The binder, an antibody Fv, covered a mostly loop-built surface on a leucine-rich repeat domain-containing protein from an uncultured Prevotella species. This surface mixes aromatic and acidic side chains with a few basic ones. Nothing was tested in an assay: all structures and effects on binding are model predictions.

Target sequence: MQSKKTNYTIPNSVTTIGSGAFEYCRSLTNINIPNSVTTIGEYAFDGCKSLVNINIPNSVTTIEDGAFYDCENLPSHIKSDIIQRFGEEVFEL

Starting design: VH: QVQLQQSGAELVKPGASVKLSCKASGYDLTSRRMHWVKQRPGQGLEWIGEIYTIPGKANYNQIFEGKATLTVDKSSTTAYLQLSSLTSEDSAVYYCARLLGPDEDDYYWGQGTSVTVSS VL: DIVMTQSPSSLTVTAGEKVTMTCKSSQSLLDVVFGLDYVTWYQQIPGQPPKLLIYWASDRASGVPDRFTGSGSGTDFTLTISSVQAEDLAVYYCQNAFRDSPTFGVGTKLELK

Folding the sequences together gives this model.
Amino acid sequence: MQSKKTNYTIPNSVTTIGSGAFEYCRSLTNINIPNSVTTIGEYAFDGCKSLVNINIPNSVTTIEDGAFYDCENLPSHIKSDIIQRFGEEVFEL
Amino acid sequence: QVQLQQSGAELVKPGASVKLSCKASGYDLTSRRMHWVKQRPGQGLEWIGEIYTIPGKANYNQIFEGKATLTVDKSSTTAYLQLSSLTSEDSAVYYCARLLGPDEDDYYWGQGTSVTVSS
Amino acid sequence: DIVMTQSPSSLTVTAGEKVTMTCKSSQSLLDVVFGLDYVTWYQQIPGQPPKLLIYWASDRASGVPDRFTGSGSGTDFTLTISSVQAEDLAVYYCQNAFRDSPTFGVGTKLELK
Repeated sequence: MQSKKTNYTIPNSVTTIGSGAFEYCRSLTNINIPNSVTTIGEYAFDGCKSLVNINIPNSVTTIEDGAFYDCENLPSHIKSDIIQRFGEEVFEL
Repeated sequence: QVQLQQSGAELVKPGASVKLSCKASGYDLTSRRMHWVKQRPGQGLEWIGEIYTIPGKANYNQIFEGKATLTVDKSSTTAYLQLSSLTSEDSAVYYCARLLGPDEDDYYWGQGTSVTVSS
Repeated sequence: DIVMTQSPSSLTVTAGEKVTMTCKSSQSLLDVVFGLDYVTWYQQIPGQPPKLLIYWASDRASGVPDRFTGSGSGTDFTLTISSVQAEDLAVYYCQNAFRDSPTFGVGTKLELK
């Protein structure tokens, strides 16, 4: 059931999106990351193949390796912005 | 409708090595982890490790470091478990499996490969 | 690693009886983002690979009879079989399905009188 959500808003109490938190959430197209989040863990969005809209708030200072691996539908401008801030390792395994 | 087809039973001598295969069908392994599990006769399930099909990175349960080597052939969608320096303690059924994910379809097991180490 | 402690190690019951077995994790398995616990339960019939019964602590896999119920949250989890049938003779394992290192309980063996 949870893997079928297309939109998700992370609670404002969350400071870390843990390793693999959304791994293989294949239907997710949009996610709202609140300003409380400072860290996005390894493989957090691995296999979010439908993800097209994500805004990484300025509060996020760390995105770990492979966090966006296999996010094949992310627009190129969003990928480029993320790579400029955090390095290409976030898209690599 | 994912299927994991494992190689046939092995009878091997102490000190030898064996390489077991696990071929996936009905699912593309390029973006997924494959896990391996050991089960001795009458005993429980023991996680050996996992391998990412890209870049072929493996992570091991510490007690299997030096014993087990995990590899993958992306072109044939086949994962491999190699066991070295075999002893009677290595006699077990070995499973490839998917053990993690948000959906029921993310949890599936191969049929297992029996390894018997004898003199 | 997260240790999964199962009890009891075995049960001998009469067909039709209710069976309860438990699994404790050494750390909370509750995912604060989804509000769900990363626990799976497997049934293993002798000579067969394990079969998924329950995921997310309480969700039955397709084809699993209603008599199987998973419950619990945080560190304490329970599998209940409301009326044991002859085909339920098996070993039941809980698994930590949290990201880093899946670990298994030692299993609970169900036997019928």

Numbering is sequential along each chain. Binder residues are labelled VH or VL, and unlabelled residues belong to the target. Each design was compared with the baseline, the best design up to that point.

## Design 1

VH Ser31Asn (CDR-H1) with VH Pro55Arg (CDR-H2) gave a predicted loss. In the starting design, VH Ser31 hydrogen-bonded to Asp70 and VH Pro55 rested against Leu93. The variant could not be placed reliably, leaving the cause unresolved.

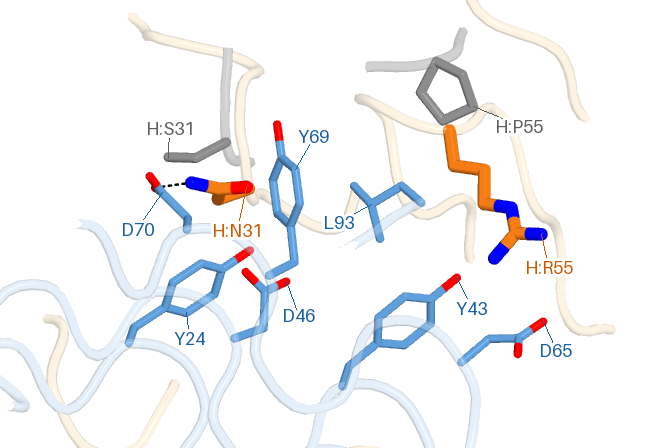
VH Ser31Asn and Pro55Arg near Asp70 and Leu93, with old side chains gray, new ones orange and target residues blue. In every panel, a dashed line is a polar contact in that particular model; the discussion ignores those that don't recur across predictions.

## Design 2

A predicted loss followed VH Ser31Gly, VH Pro55Tyr and VL Phe34Tyr (CDR-L1). Glycine lacks the hydroxyl that bonded to Asp70, and VL Tyr34 added one to a ring that had nestled among Gln2, Tyr8, Phe22 and Cys25. No dependable structure emerged to show whether either mattered.

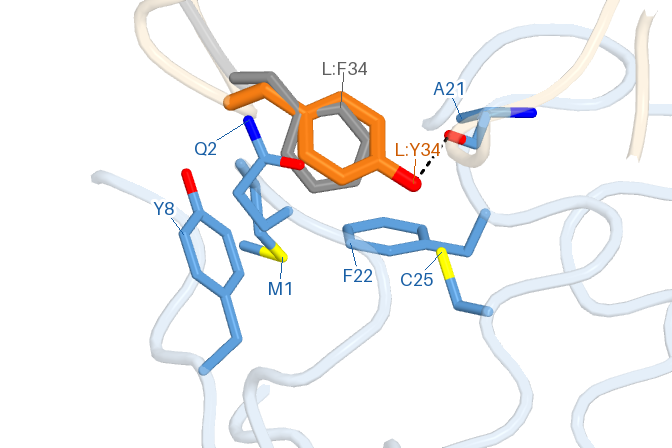
VL Phe34Tyr among Gln2, Tyr8, Phe22 and Cys25.

## Design 3

VH Arg32Lys (CDR-H1), VH Asp103Gly (CDR-H3) and VL Leu36Ile (CDR-L1) produced a predicted loss. VH Arg32 had lain against Tyr24 and VL Leu36 against Gln2. Glycine could not keep the hydrogen bond to Ser3 or salt bridge to Arg26 made by VH Asp103, but the new binding mode was too uncertain to interpret.

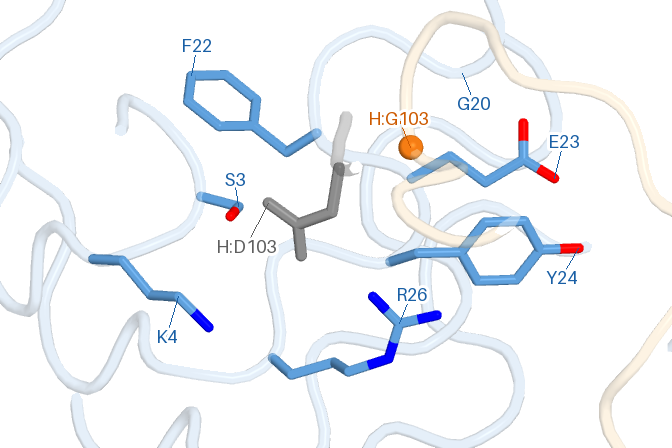
VH Asp103Gly near Ser3 and Arg26, with the variant laid onto the earlier design's pose.

## Design 4

Combining VH Arg32Leu and VH Pro102Tyr (CDR-H3) led to a predicted loss. Both original residues contacted Tyr24, and the proline also met Ser3. Replacing that rigid ring may have reshaped the loop, although no reliable complex was obtained.

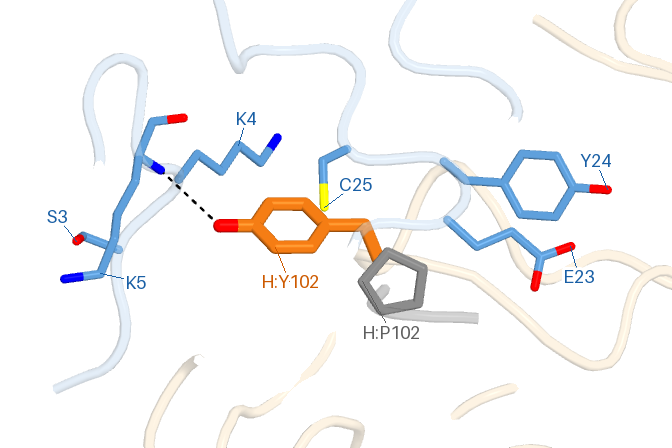
VH Pro102Tyr near Ser3 and Tyr24.

## Design 5

VH Pro55Ala, VH Asp105Glu (CDR-H3) and VL Phe98Gln (CDR-L3) brought a predicted gain and formed the new baseline. VH Glu105 made a salt bridge to Arg26, plausibly through its longer reach, whereas the aspartate had held no stable contact. VH Ala55 gave up Leu93 and only grazed Tyr43, while VH Arg32 came against Asp70. Neither residue at VL 98 engaged the target steadily.

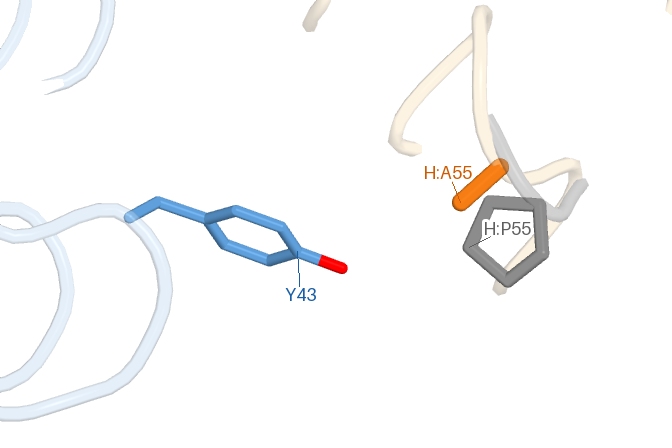
VH Pro55Ala near Tyr43, with the old binder laid onto the new pose.

## Design 6

With VH Tyr52His (CDR-H2) and VL Val32Leu (CDR-L1) came a predicted gain, and both were carried forward. Histidine, a smaller polar ring, kept the tyrosine's contact with Tyr43 and hydrogen bond to Asp46 while adding Leu93, a possible source of the gain. VL Leu32, like the valine, only brushed Pro11 and Val14. VL Val33 stopped packing against Tyr8.

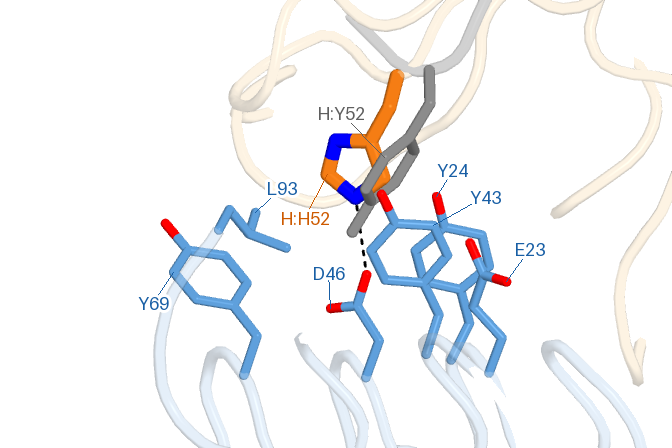
VH Tyr52His with Tyr43, Asp46 and Leu93.

## Design 7

VH Lys57Asn (CDR-H2), VH Arg98Leu (CDR-H3) and VL Asp59Asn (CDR-L2) resulted in a predicted loss. VH 57 traded a salt bridge with Glu42 for a hydrogen bond to Tyr43, perhaps a poor exchange on this acidic edge. The other two positions had little or no target contact before or after. A new salt bridge between VH Asp28 and Lys49 was evidently not enough.

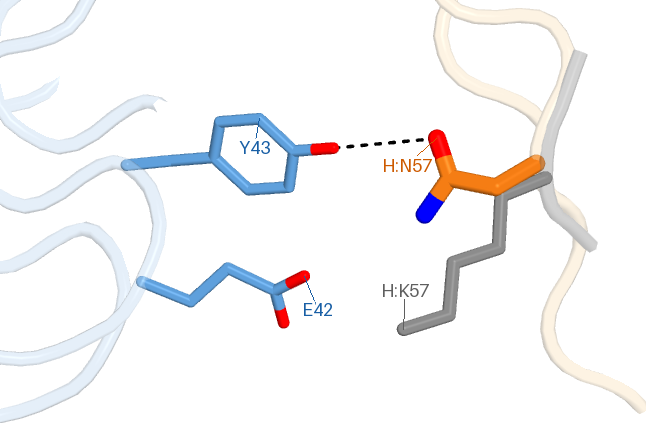
VH Lys57Asn beside Glu42 and Tyr43.

## Design 8

The mutations VL Val33Tyr, VL Phe34Gln and VL Trp56Thr (CDR-L2) yielded a predicted loss. VL Tyr33 kept the backbone hydrogen bond to Tyr8 and added contacts with Thr16 and Ala21. However, VL Gln34 left Gln2, Tyr8 and Phe22 for Cys25, and VL Thr56 scarcely reached Gln2, against which the tryptophan had packed. Losing two aromatic rings may have outweighed adding one.

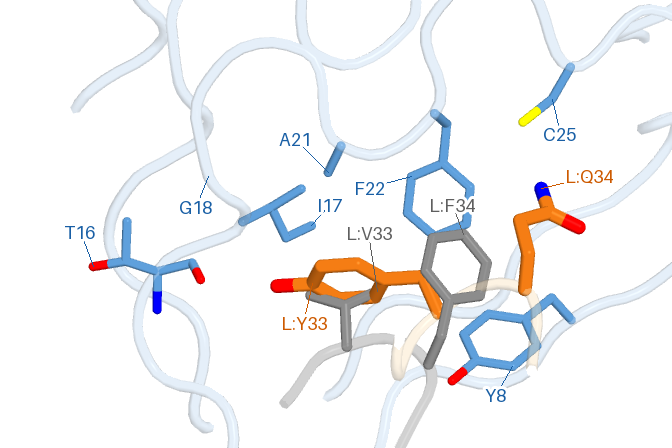
VL Val33Tyr and Phe34Gln near Tyr8, Ala21, Phe22 and Cys25.

## Design 9

For VH Ser31Pro, VL Val33Ser and VL Trp56Tyr, the result was a predicted loss. Proline, which cannot donate hydrogen bonds, lost the serine's links to Tyr24 and Asp70. VL Ser33 retained the backbone bond to Tyr8 but not the nonpolar contact with Phe22, and VL Tyr56 disengaged from Gln2. Any of these could have contributed.

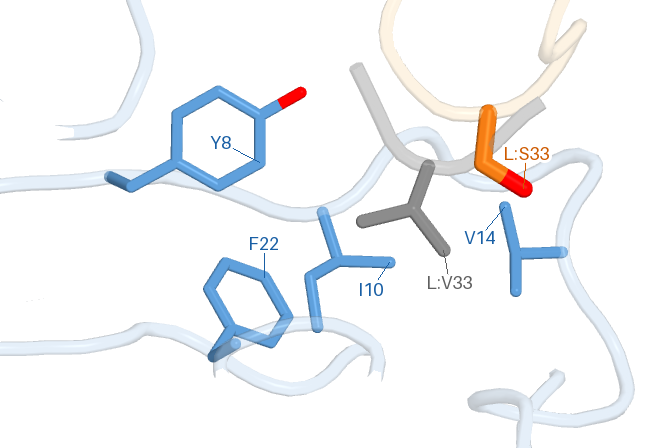
VL Val33Ser beside Tyr8 and Phe22.

## Design 10

VH Pro102Phe, VL Leu36Asn and VL Arg99Leu (CDR-L3) together registered a predicted loss. VH Phe102 kept Cys25 but exchanged Gln2 and Ser3 for Lys5, and VL Asn36 let go of Gln2. VL Leu99 touched Gly20 but could not reproduce the arginine's hydrogen bond to the Ala21 backbone, a plausible cost.

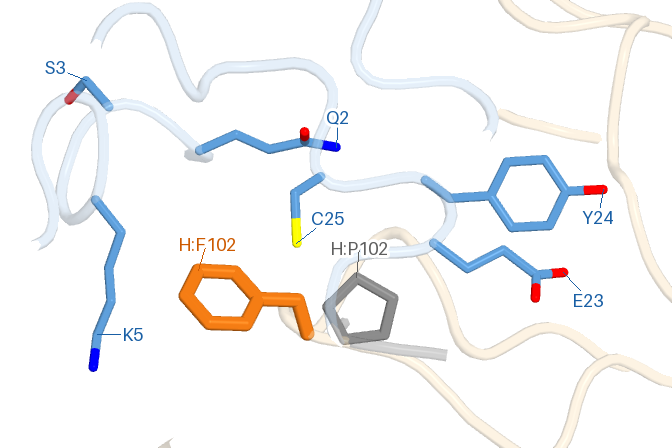
VH Pro102Phe near Gln2, Ser3, Lys5 and Cys25.

## Design 11

Introducing VH Arg33Asn (CDR-H1), VH His52Asn and VL Val33Asn caused a large predicted loss. These replaced, respectively, a salt-bridge partner of Glu23, a ring against Tyr43 and Leu93, and a nonpolar neighbour of Phe22. Short, neutral asparagine seems ill suited to those roles, though the variant had no trustworthy placement.

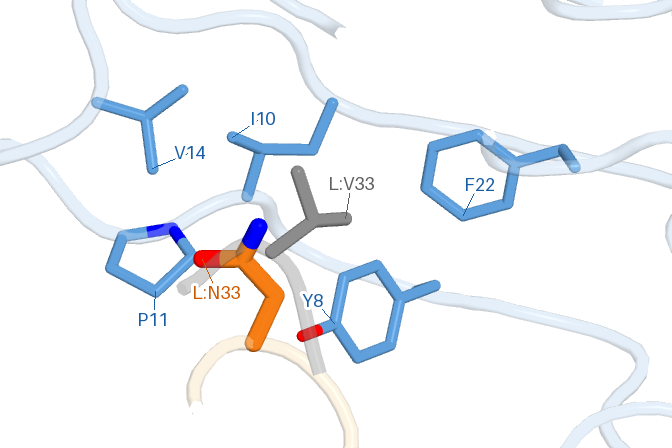
VL Val33Asn near Tyr8 and Phe22.

## Design 12

VH Asp106Asn (CDR-H3) alone gave a predicted gain and entered the baseline. The neutral amide abandoned the salt bridge to Arg26 and made no lasting contact. Meanwhile VH Leu29 came against Arg26, VH Arg32 met Glu23, and VH Pro102 left Cys25. The benefit may therefore have been indirect, with CDR-H1 settling differently.

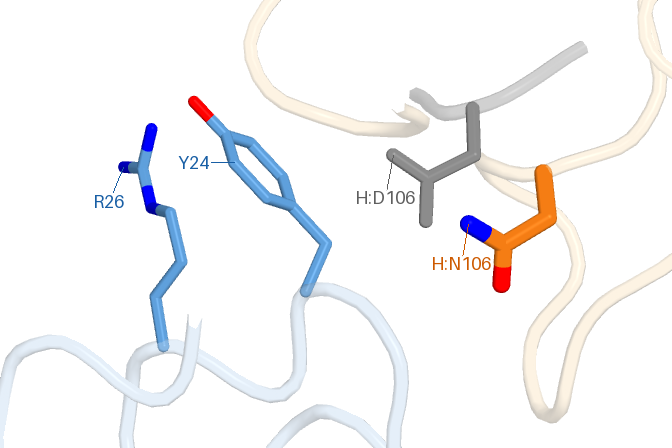
VH Asp106Asn near Tyr24 and Arg26.

## Design 13

A large predicted loss accompanied VH Arg32Tyr, VH His52Val and VH Glu105Gln. In the baseline, VH Arg32 formed salt bridges with Asp46 and Asp70, VH His52 hydrogen-bonded to Asp46, and VH Glu105 paired with Lys4. The replacements lacked those charges or the polar ring, a possible explanation that the uncertain structure could not confirm.

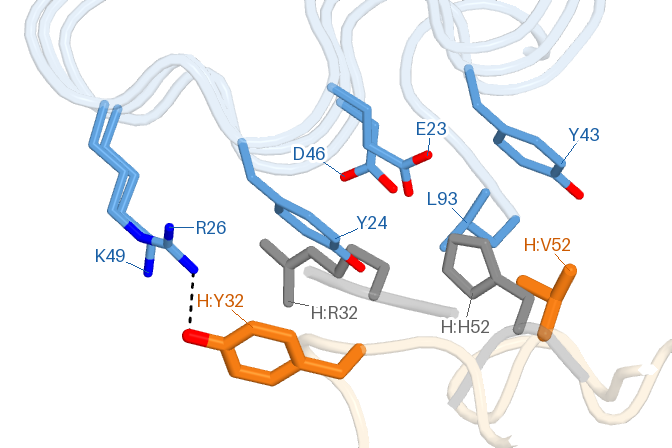
VH Arg32Tyr and His52Val near Tyr43, Asp46 and Leu93.

## Design 14

VH Ile54Val (CDR-H2), VL Leu32Ile and VL Leu36Phe incurred a large predicted loss. VH Val54 still met Tyr69 and Leu93, while VL Ile32 and VL Phe36 made fuller contact with Val14 and Gln2, respectively. Elsewhere, VH Leu29 left Arg26, VH Arg32 left Glu23 and VH Asp103 stopped packing against Met1. These shifts did not clearly explain so large an effect.

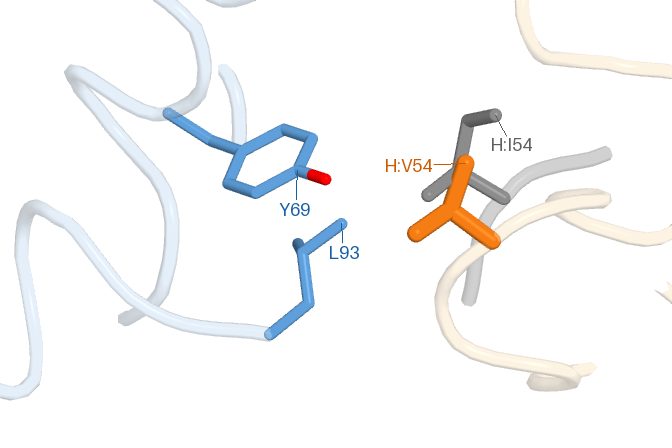
VH Ile54Val with Tyr69 and Leu93.

## Design 15

VH Leu29Phe (CDR-H1), VH Ser31Asp and VH Asp103Tyr delivered a predicted gain and were kept. Where serine had only skimmed Tyr24, VH Asp31 formed salt bridges with Arg26 and Lys49, a charge match that may underlie the gain. VH Phe29 withdrew from Tyr24 and Arg26, and VH Tyr103 lost the hydrogen bonds to Met1 and Ser3. VL Arg99 gained a salt bridge to Glu23, while VH Arg32 lost its bridge to Asp46.

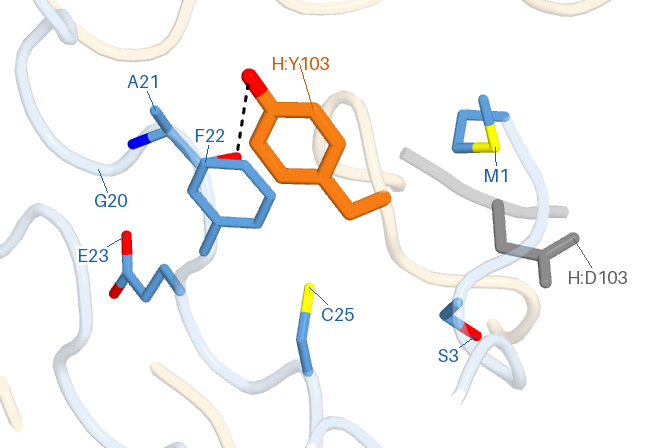
VH Asp103Tyr near Met1, Ser3, Glu23 and Cys25.

## What the predictions favor

Design 15 was the best overall, a large predicted gain over the start, with a moderately confident interface. It carried VH Leu29Phe, Ser31Asp, Tyr52His, Pro55Ala, Asp103Tyr, Asp105Glu and Asp106Asn, plus VL Val32Leu and Phe98Gln.

Final design: VH: QVQLQQSGAELVKPGASVKLSCKASGYDFTDRRMHWVKQRPGQGLEWIGEIHTIAGKANYNQIFEGKATLTVDKSSTTAYLQLSSLTSEDSAVYYCARLLGPYEENYYWGQGTSVTVSS VL: DIVMTQSPSSLTVTAGEKVTMTCKSSQSLLDLVFGLDYVTWYQQIPGQPPKLLIYWASDRASGVPDRFTGSGSGTDFTLTISSVQAEDLAVYYCQNAQRDSPTFGVGTKLELK

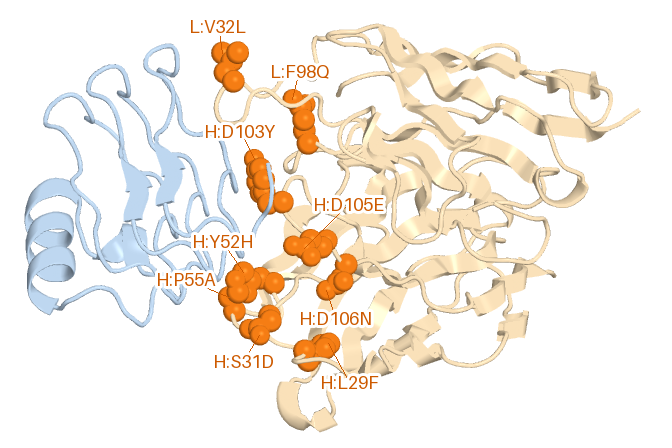
The final complex, with the target pale blue, the binder pale orange and side chains that differ from the start as orange spheres.

Only VH Asp106Asn was tested alone, so other preferences are inferred from combinations. The predictions favored matched charges: an acid at VH 31 facing Arg26 and Lys49, arginines at VH 33 and VL 99 facing Glu23, and lysine at VH 57 facing Glu42. VH 106 nevertheless did better with asparagine than with aspartate.

They also favored histidine at VH 52 for bonding to Asp46, with VH Ile54 and a small VH Ala55 covering Tyr69 and Leu93. Nonpolar VL Val33 and VL Phe34 suited Tyr8 and Phe22, and VL Trp56 suited the target's N-terminus.

Changes to approach cautiously, since they appeared only in predicted losses, were bulky residues at VH 55 or VH 102, more polar ones at VL 33 or VL 34, and replacement of VH Arg32, VL Leu36 or VL Trp56.